# Mutating a nanobody against CutA

The target was the divalent-cation tolerance protein CutA from Verrucomicrobiota.

Target sequence: MKLALTTFATQEEAAAVVRQLLEERVIACGTILPPARSLYVWHGKVEDSTESVVLLKTGASRLDDLRERLLALHPYDTPEFVVLDPETASPAYLAWVRQSCGE

Starting nanobody (numbered sequentially, not by an antibody scheme): QVQLVESGGGSVQAGGSLRLSCAASGVISRIRVMGWFRQAPGKQREFVAAINTRNGLTYYADSVKGRFTITRDNAKNTMYLQMDSLKPEDTAVYYCNARILPVSPPYEHYWGQGTQVTVSS

Structure prediction before any mutation:
């Protein structure tokens, strides 16, 4: 399985995109974390924004499809899409993820 | 700079309808998302609806799905929120929002002045 991090401006936009990705079976699960503060430098100033961080769980063979669909559905031009490779996962959970993505 | 001007707010009986407008001017070619937020007294500002200006995809809060419709007139650079089957819970100040997202995250927000919507029972 693979994990992917992405971010949205709001919880509701995140939920809308996650629902669509689930309907398309390109993810097994999308966890929308509580609102977070993102601090960064923009035009020479430190900015402080509220964001919704999403953890997507998918089968390894679906990762390219997920990238393509997320880019098409995301409100941002260049959304965050950072892939994490789990060292291990419980066999039953991994089997559920694979089945959910049609692997 | 982007400037946003809202109109169409007012008072209505429960079950009624209103249409909000948000006209965008300035450097509007960089806008990627336009949307509506609302804030009731004593509550946090909450998302209502948004539209992607590139591909026309729409996003709604669960509380307004099926009752509110967001649209955009590309020629006029104006976004609309059609609000049907209004409830007293919809009473709030409604803010137009525009987002410029060259790289995500972070992104830039622009806000309108707000327009009051009051729904009486």
């Amino acid at each position: 399985m693979k994990l992917a991090l992405t971010t949205f401006a709001t919880q509701e936009e995140a939920a809308a995109v996650v629902r669509q990705l689930l309907e398309e079976r390109v993810i097994a699960c999308g966890t929308i974390l509580p609102p977070a503060r993102s601090l960064y430098v923009w035009h020479g100033k430190v900015e402080d924004s509220t964001e919704s961080v999403v953890l997507l769980k998918t089968g390894a063979s679906r990762l390219d499809d997920l990238r393509e669909r997320l880019l098409a559905l995301h409100p941002y031009d260049t959304p965050e899409f950072v892939v994490l490779d789990p060292e291990t996962a419980s066999p039953a959970y991994l089997a559920w993820v694979r089945q959910s993505c049609g692997e | 700079q982007v400037q946003l001007v809202e109109s169409g707010g007012g008072s209505v009986q429960a079950g009624g309808s209103l249409r909000l407008s948000c006209a965008a001017s300035g450097v509007i070619s960089r806008i990627r998302v336009m949307g509506w937020f609302r804030q009731a007294p004593g509550k946090q500002r909450e998302f209502v609806a948004a539209i992607n200006t590139r591909n026309g995809l729409t996003y709604y809060a669960d509380s307004v799905k099926g009752r509110f419709t967001i649209t955009r007139d590309n020629a006029k650079n104006t976004m609309y929120l059609q609000m049907d089957s209004l409830k007293p819970e919809d009473t709030a100040v409604y803010y137009c929002n525009a987002r410029i997202l060259p790289v995500s995250p972070p992104y830039e927000h622009y806000w309108g002045q707000g327009t009051q919507v009051t729904v009486s029972s």

Nothing was measured in a laboratory: all structures and effects on binding were computed.

## I100R

I100 lay in the nanobody's CDR3, with contacts unknown because the starting pose was uncertain. With I100R, predicted binding moved upward, and this design became the parent sequence. R100 made no stable target contact, so contacts did not explain the gain.

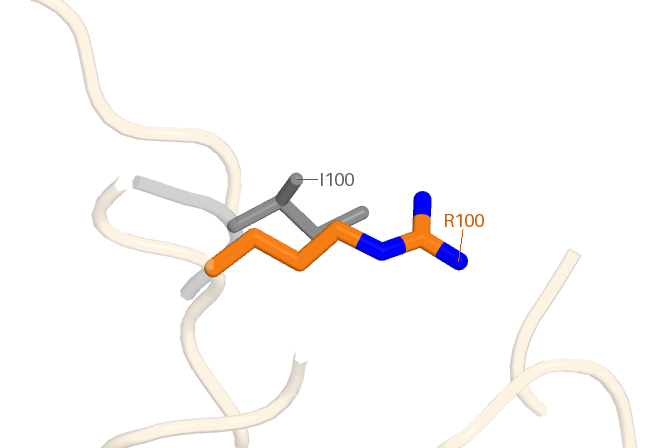
I100R, with no target residue near enough to draw; close-ups show old side chains in gray, new ones in orange and target residues in blue. These views use one predicted model apiece and draw its polar contacts as dashes; a bond that most other predictions lack is treated as absent in the text.

## R32Y+A50H+P105N

R32 (CDR1) formed a salt bridge with target D77, and A50 (CDR2) had no stable contact. P105 (CDR3) rested against target S38, Y40 and E51, its backbone hydrogen-bonded to Y76. Relative to the parent sequence, these mutations greatly weakened the predicted association and were dropped. No reliable pose remained. Losing the proline's fit may have mattered, but no mutation was isolated.

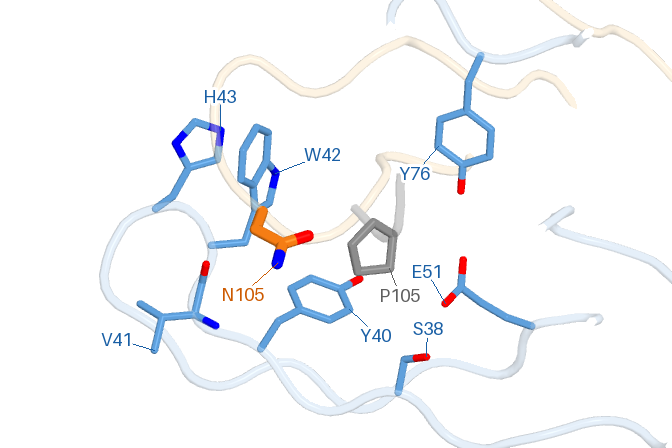
P105N overlaid on the earlier pose, near target S38, Y40, E51 and Y76.

## N55Q

N55 (CDR2) hydrogen-bonded to the backbone of target A72. Introducing N55Q compromised predicted affinity, so asparagine stayed. Q55 only grazed A72, suggesting that an extra methylene carried the amide out of bonding position.

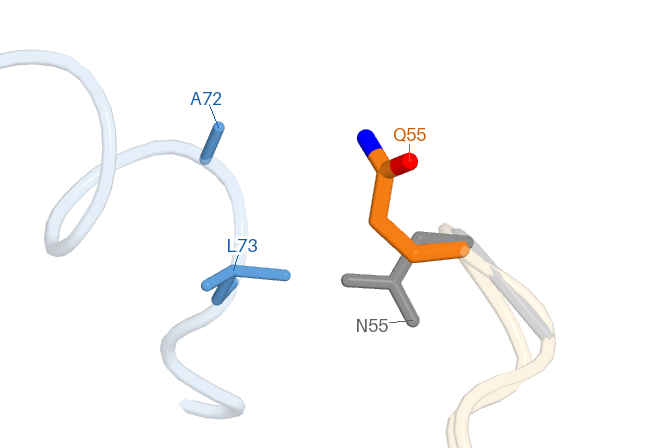
N55Q beside target A72 and L73.

## R54K+Y59S+P106G

In CDR2, R54 bonded to target D77 and the H74 backbone, while Y59 lay against target E12, E13 and A16. P106 (CDR3) contacted target Y40 and W42. This design's predicted engagement intensified, making it the parent sequence.

K54 and G106 made only light contacts, and S59 retained target E12 and E13. Elsewhere, binder A50 gained target E13, binder L57 gained target A16, and binder N52 bonded to the target's L73 backbone, although binder Y107 lost target A9. Smaller side chains may have let CDR2 settle closer, but no single mutation could be credited.

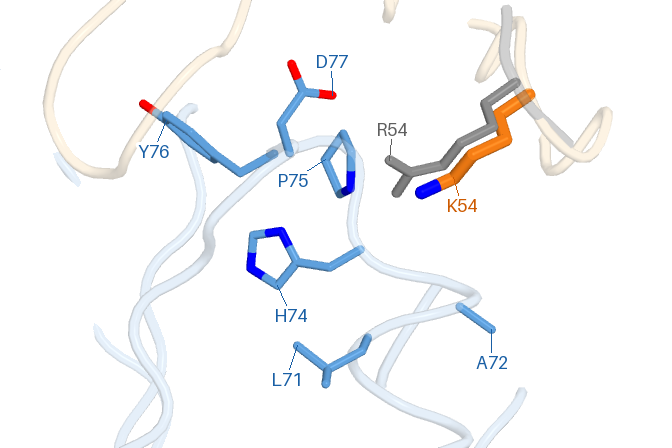
R54K near target L71, A72, H74 and D77.

## R99N+P102A+G106W

In CDR3, R99 formed a salt bridge with target E13. P102 contacted target W42 and paired backbones with T78, while G106 brushed target Y40, W42 and Y76. Swapping in these mutations severely impaired predicted binding, and they were discarded. N99 had no stable contact, A102 paired backbones with target D77 and T78, and W106 lay against target Y40 and W42. The new aromatic packing apparently could not offset the losses.

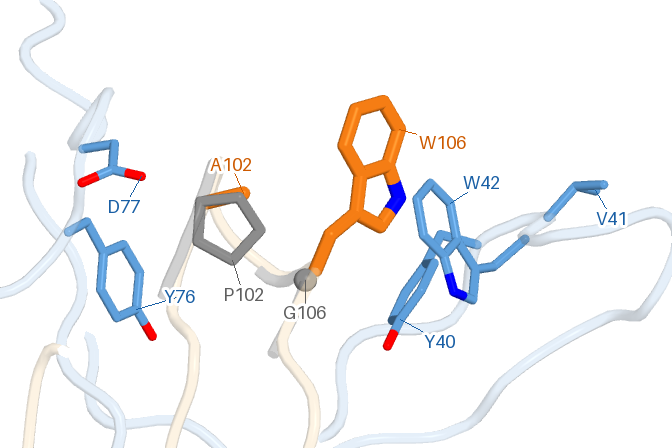
P102A+G106W near target Y40, W42, Y76 and D77.

## N55F

Binder N55 still bonded to the target's A72 backbone. With N55F, predicted binding went sharply downward, and the parent sequence stood. F55 rested on target L73, but its ring could not hydrogen-bond. Together with N55Q, this suggested a need for a short polar side chain.

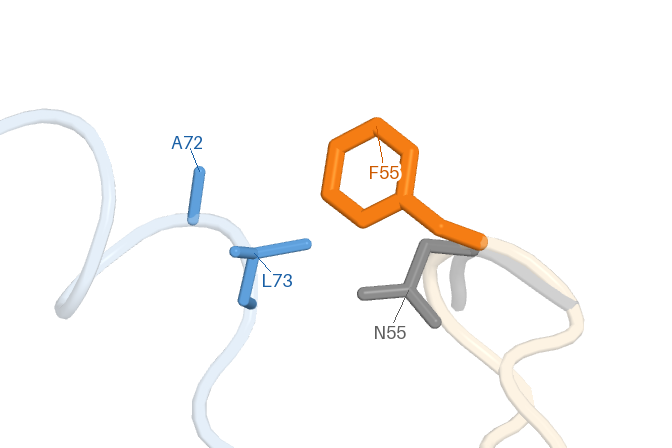
N55F beside target A72 and L73.

## L57I

L57 (CDR2) nestled against the target's helical A16 and V17. L57I left the predicted association about the same and was not kept. I57 contacted target L73 instead, and binder N55 gained a bond to that residue's backbone. One hydrophobic contact seemingly replaced another.

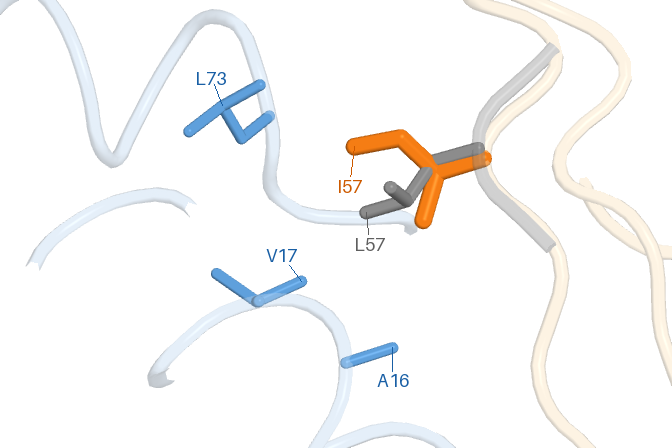
L57I among target A16, V17 and L73.

## V103R

V103 (CDR3) lay against target W42 and T78. Predicted affinity was conserved with V103R, and valine stayed. R103 retained only T78, while binder P105 lost a backbone bond to target Y40. Neither lost contact appeared essential.

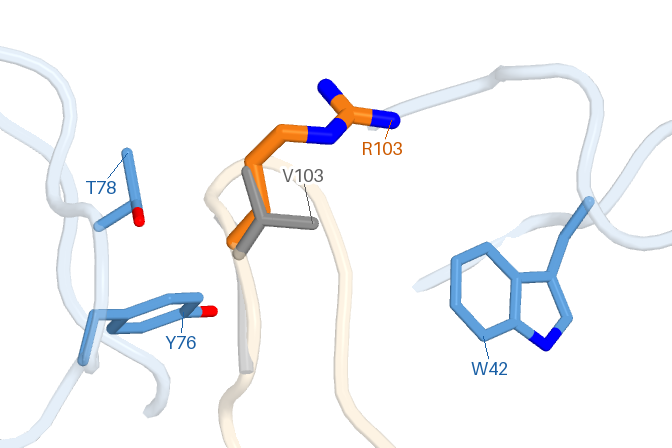
V103R near target W42, Y76 and T78.

## R99N

R99, the salt-bridge partner of target E13, was now mutated alone. Predicted engagement faded drastically, and R99N was rejected. No dependable pose remained. Short, neutral asparagine could not replace the charge pair, which probably anchored the nanobody. This mutation alone could have accounted for the setback with R99N+P102A+G106W.

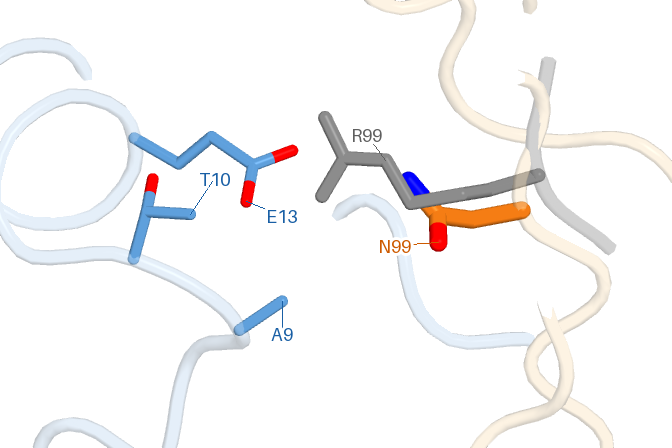
R99N near target A9, T10 and E13.

## L57Y

Binder L57 again started against target A16 and V17. Swapping in tyrosine badly impaired predicted binding, so leucine remained. Y57 merely brushed target Q20, and binder A50 lost target E13. A spot that accepted leucine or isoleucine was probably too tight for the ring.

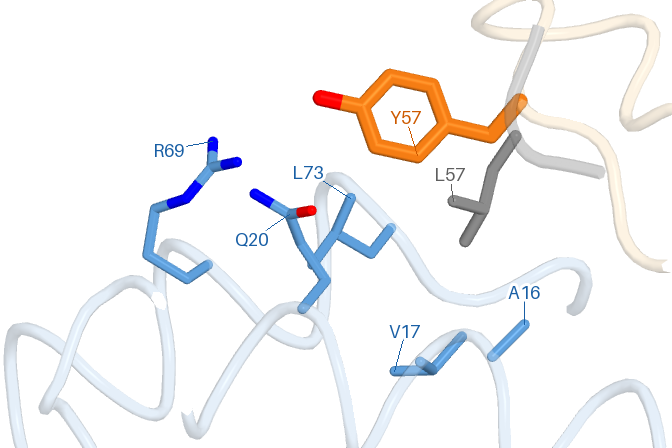
L57Y near target A16, V17, Q20 and L73.

## Y107Q

Y107 (CDR3) made only glancing contact with target S49 and Y76. With Y107Q, predicted binding rose, giving a new parent sequence. Q107 packed against target A9 and hydrogen-bonded to the T50 backbone. Binder F47 gained target T10, and binder S104 traded a bond to target T7 for one to the E80 backbone. A flexible amide probably reached a partner that the rigid ring could not.

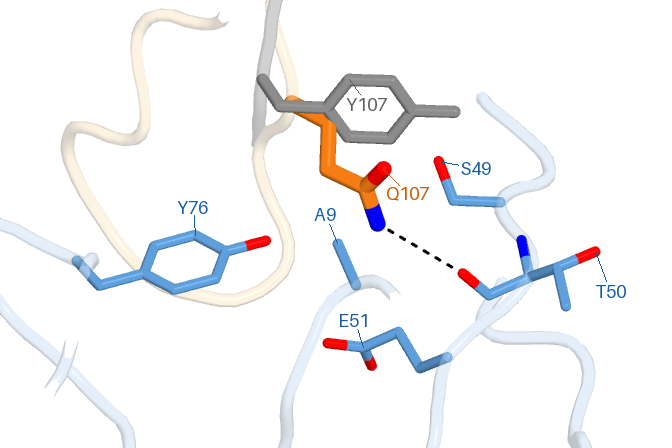
Y107Q near target A9, S49, T50 and Y76.

## R32N

R32 (CDR1) formed a salt bridge with target D77. Relative to the parent sequence, R32N strengthened the predicted association and was carried forward. N32 hydrogen-bonded to target D77 and the P75 backbone. A compact amide apparently fitted this loop better than a long, charged side chain.

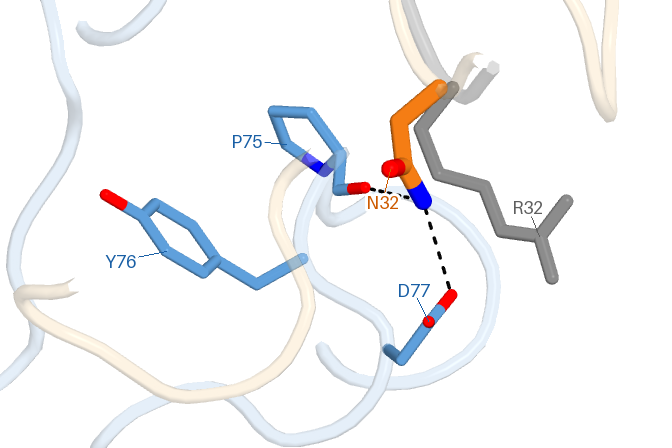
R32N beside target P75, Y76 and D77.

## S104P

S104 (CDR3) contacted target Y76, P79 and E80, and bonded to the T78 and E80 backbones. Introducing proline conserved predicted affinity, and serine stayed. P104 kept Y76 and P79 but lost the hydrogen bonds, while binder P105 gained a backbone bond to target S49. That bond, or a stiffer loop, may have compensated.

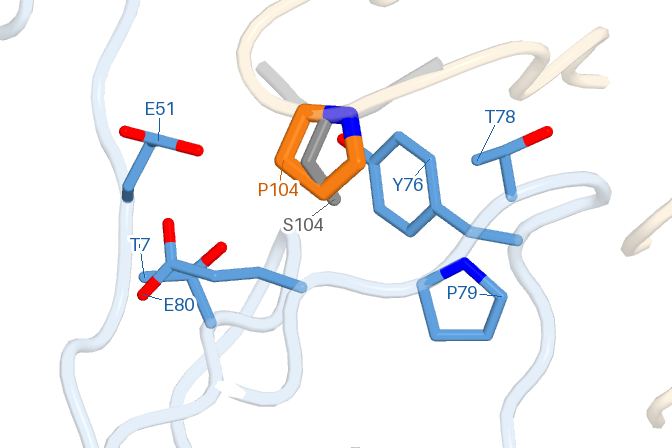
S104P near target Y76, T78, P79 and E80.

## P102R

P102 (CDR3) rested on target W42 and paired backbones with T78. Predicted engagement held steady with P102R, which was not adopted. R102 paired backbones with target D77 and T78. Binder V103 lost target W42, and binder P105 switched a backbone bond from target Y40 to S49. Backbone pairing seemed to matter more here than the side chain.

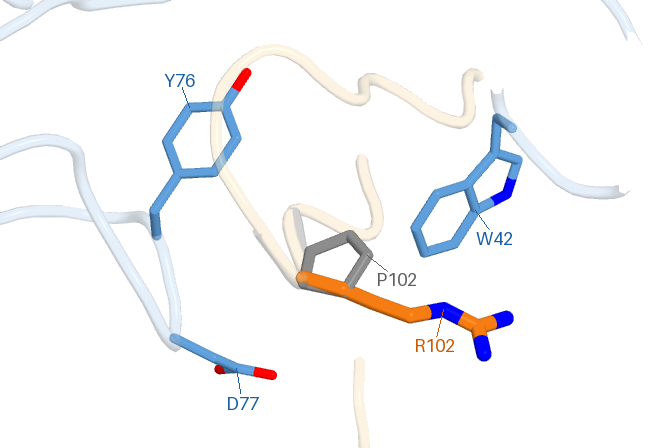
P102R near target W42, Y76 and D77.

## T58P

T58 (CDR2) only skimmed target A16. Swapping in proline did not alter predicted binding, and threonine remained. P58 made the same faint contact, consistent with a peripheral position.

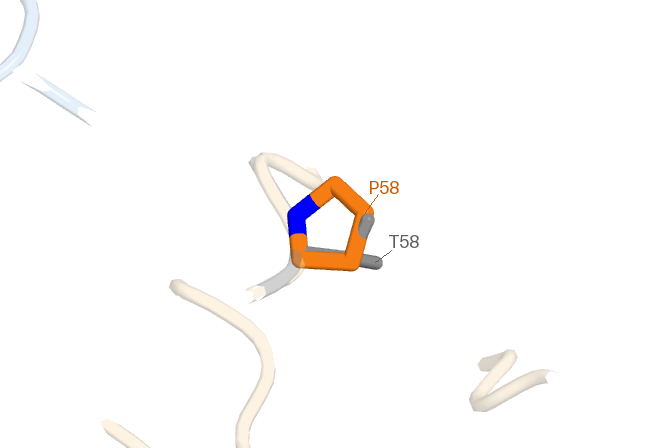
T58P, with no target residue near enough to draw.

## P102R+V103L+H109E

In CDR3, P102 and V103 both contacted target W42 and T78, while H109 had no stable partner. Predicted binding moved downward, and the mutations were dropped.

R102 paired backbones with target D77 and T78, L103 kept only T78, and E109 found no partner. Binder S104 gained a bond to target T7 but lost packing against E80. Binder P105 lost its bond to target Y40, and binder Q107 lost target A9. Since P102R alone was tolerated, the other mutations or their combination probably disturbed the loop.

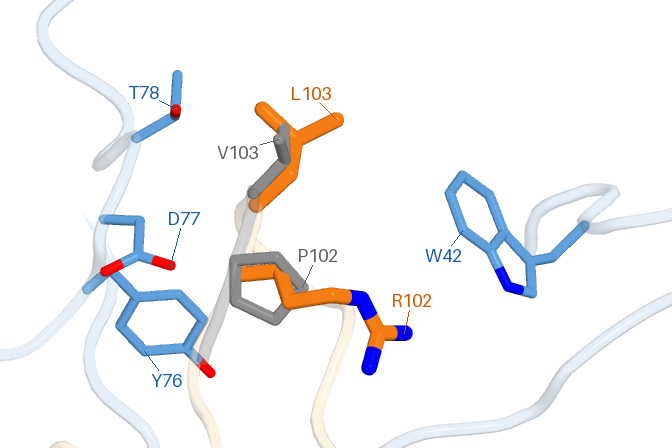
P102R+V103L near target W42, D77 and T78.

## V103L

V103, lying against target W42 and T78, was next changed to leucine alone. The predicted association was essentially unaltered, and valine stayed. L103 kept both partners, pointing to H109E or a combined effect in the preceding design.

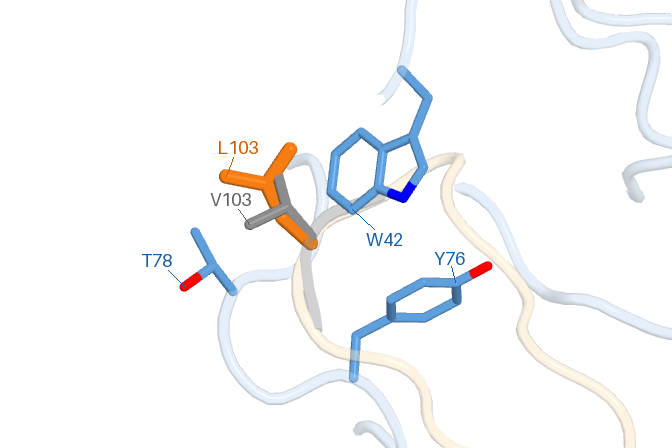
V103L near target W42, Y76 and T78.

## T53V+V103L+S104P

T53 (CDR2) had no stable contact, V103 touched target W42 and T78, and S104 engaged target Y76 and T78 through E80. Together, the mutations conserved predicted affinity and were not kept. V53 found no partner, L103 retained valine's contacts, and P104 lay against target T7, Y76 and P79. Binder P105 again bonded to target S49, perhaps offsetting serine's lost bonds.

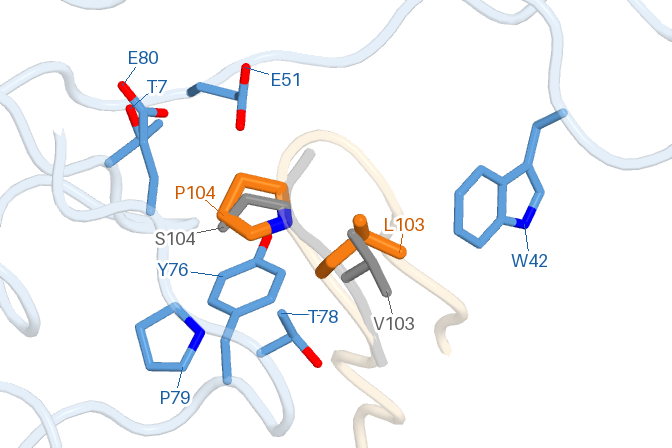
S104P+V103L near target T7, W42, Y76 and P79.

## L57I

L57, still against target A16 and V17, was mutated again, now with Y107Q and R32N present. Predicted engagement remained steady, and leucine stayed. As before, I57 shifted to target L73 and binder N55 bonded to its backbone, suggesting an even trade.

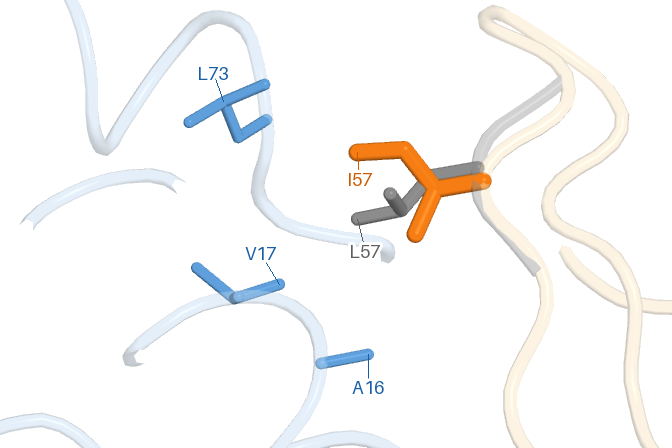
L57I among target A16, V17 and L73.

## The best design

The best design carried R32N+R54K+Y59S+I100R+P106G+Y107Q. It had a confident pose and far better predicted binding than the start.

Final sequence: QVQLVESGGGSVQAGGSLRLSCAASGVISRINVMGWFRQAPGKQREFVAAINTKNGLTSYADSVKGRFTITRDNAKNTMYLQMDSLKPEDTAVYYCNARRLPVSPGQEHYWGQGTQVTVSS

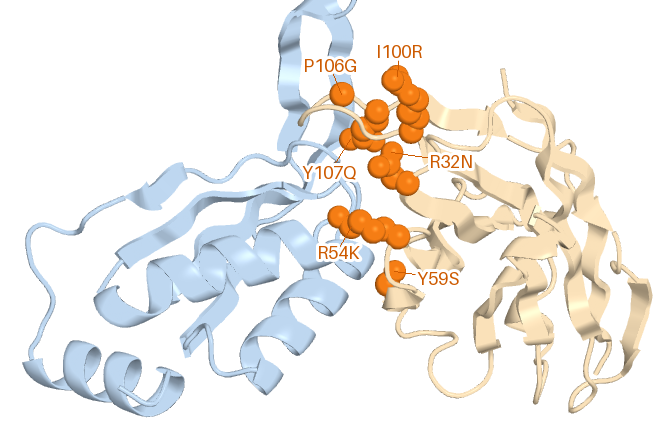
The final complex, with the target pale blue, the nanobody pale orange and mutated side chains as orange spheres.

## What CutA wanted from a binder

The predictions favored arginine at binder position 99, opposite target E13. They also favored well-placed amides: N32 at target P75 and D77, N55 at the A72 backbone, and Q107 at the T50 backbone. Binder N52 and K54 added backbone bonds along target L71 to H74. Position 57 suited leucine or isoleucine, with binder F47, A50 and S59 covering target E12 and E13 nearby.

In CDR3, binder residues 101 to 106 ran along target P75 to E80, relying heavily on backbone bonds, while P105 sat against target S38, Y40 and E51. Positions 102 to 104 tolerated the single mutations tried, though not every combination.

The predictions disfavored removing the charge at 99, enlarging N55 or placing tyrosine at 57. Binder K65 remained close to the like-charged target R19, a possible repulsion that no design tested.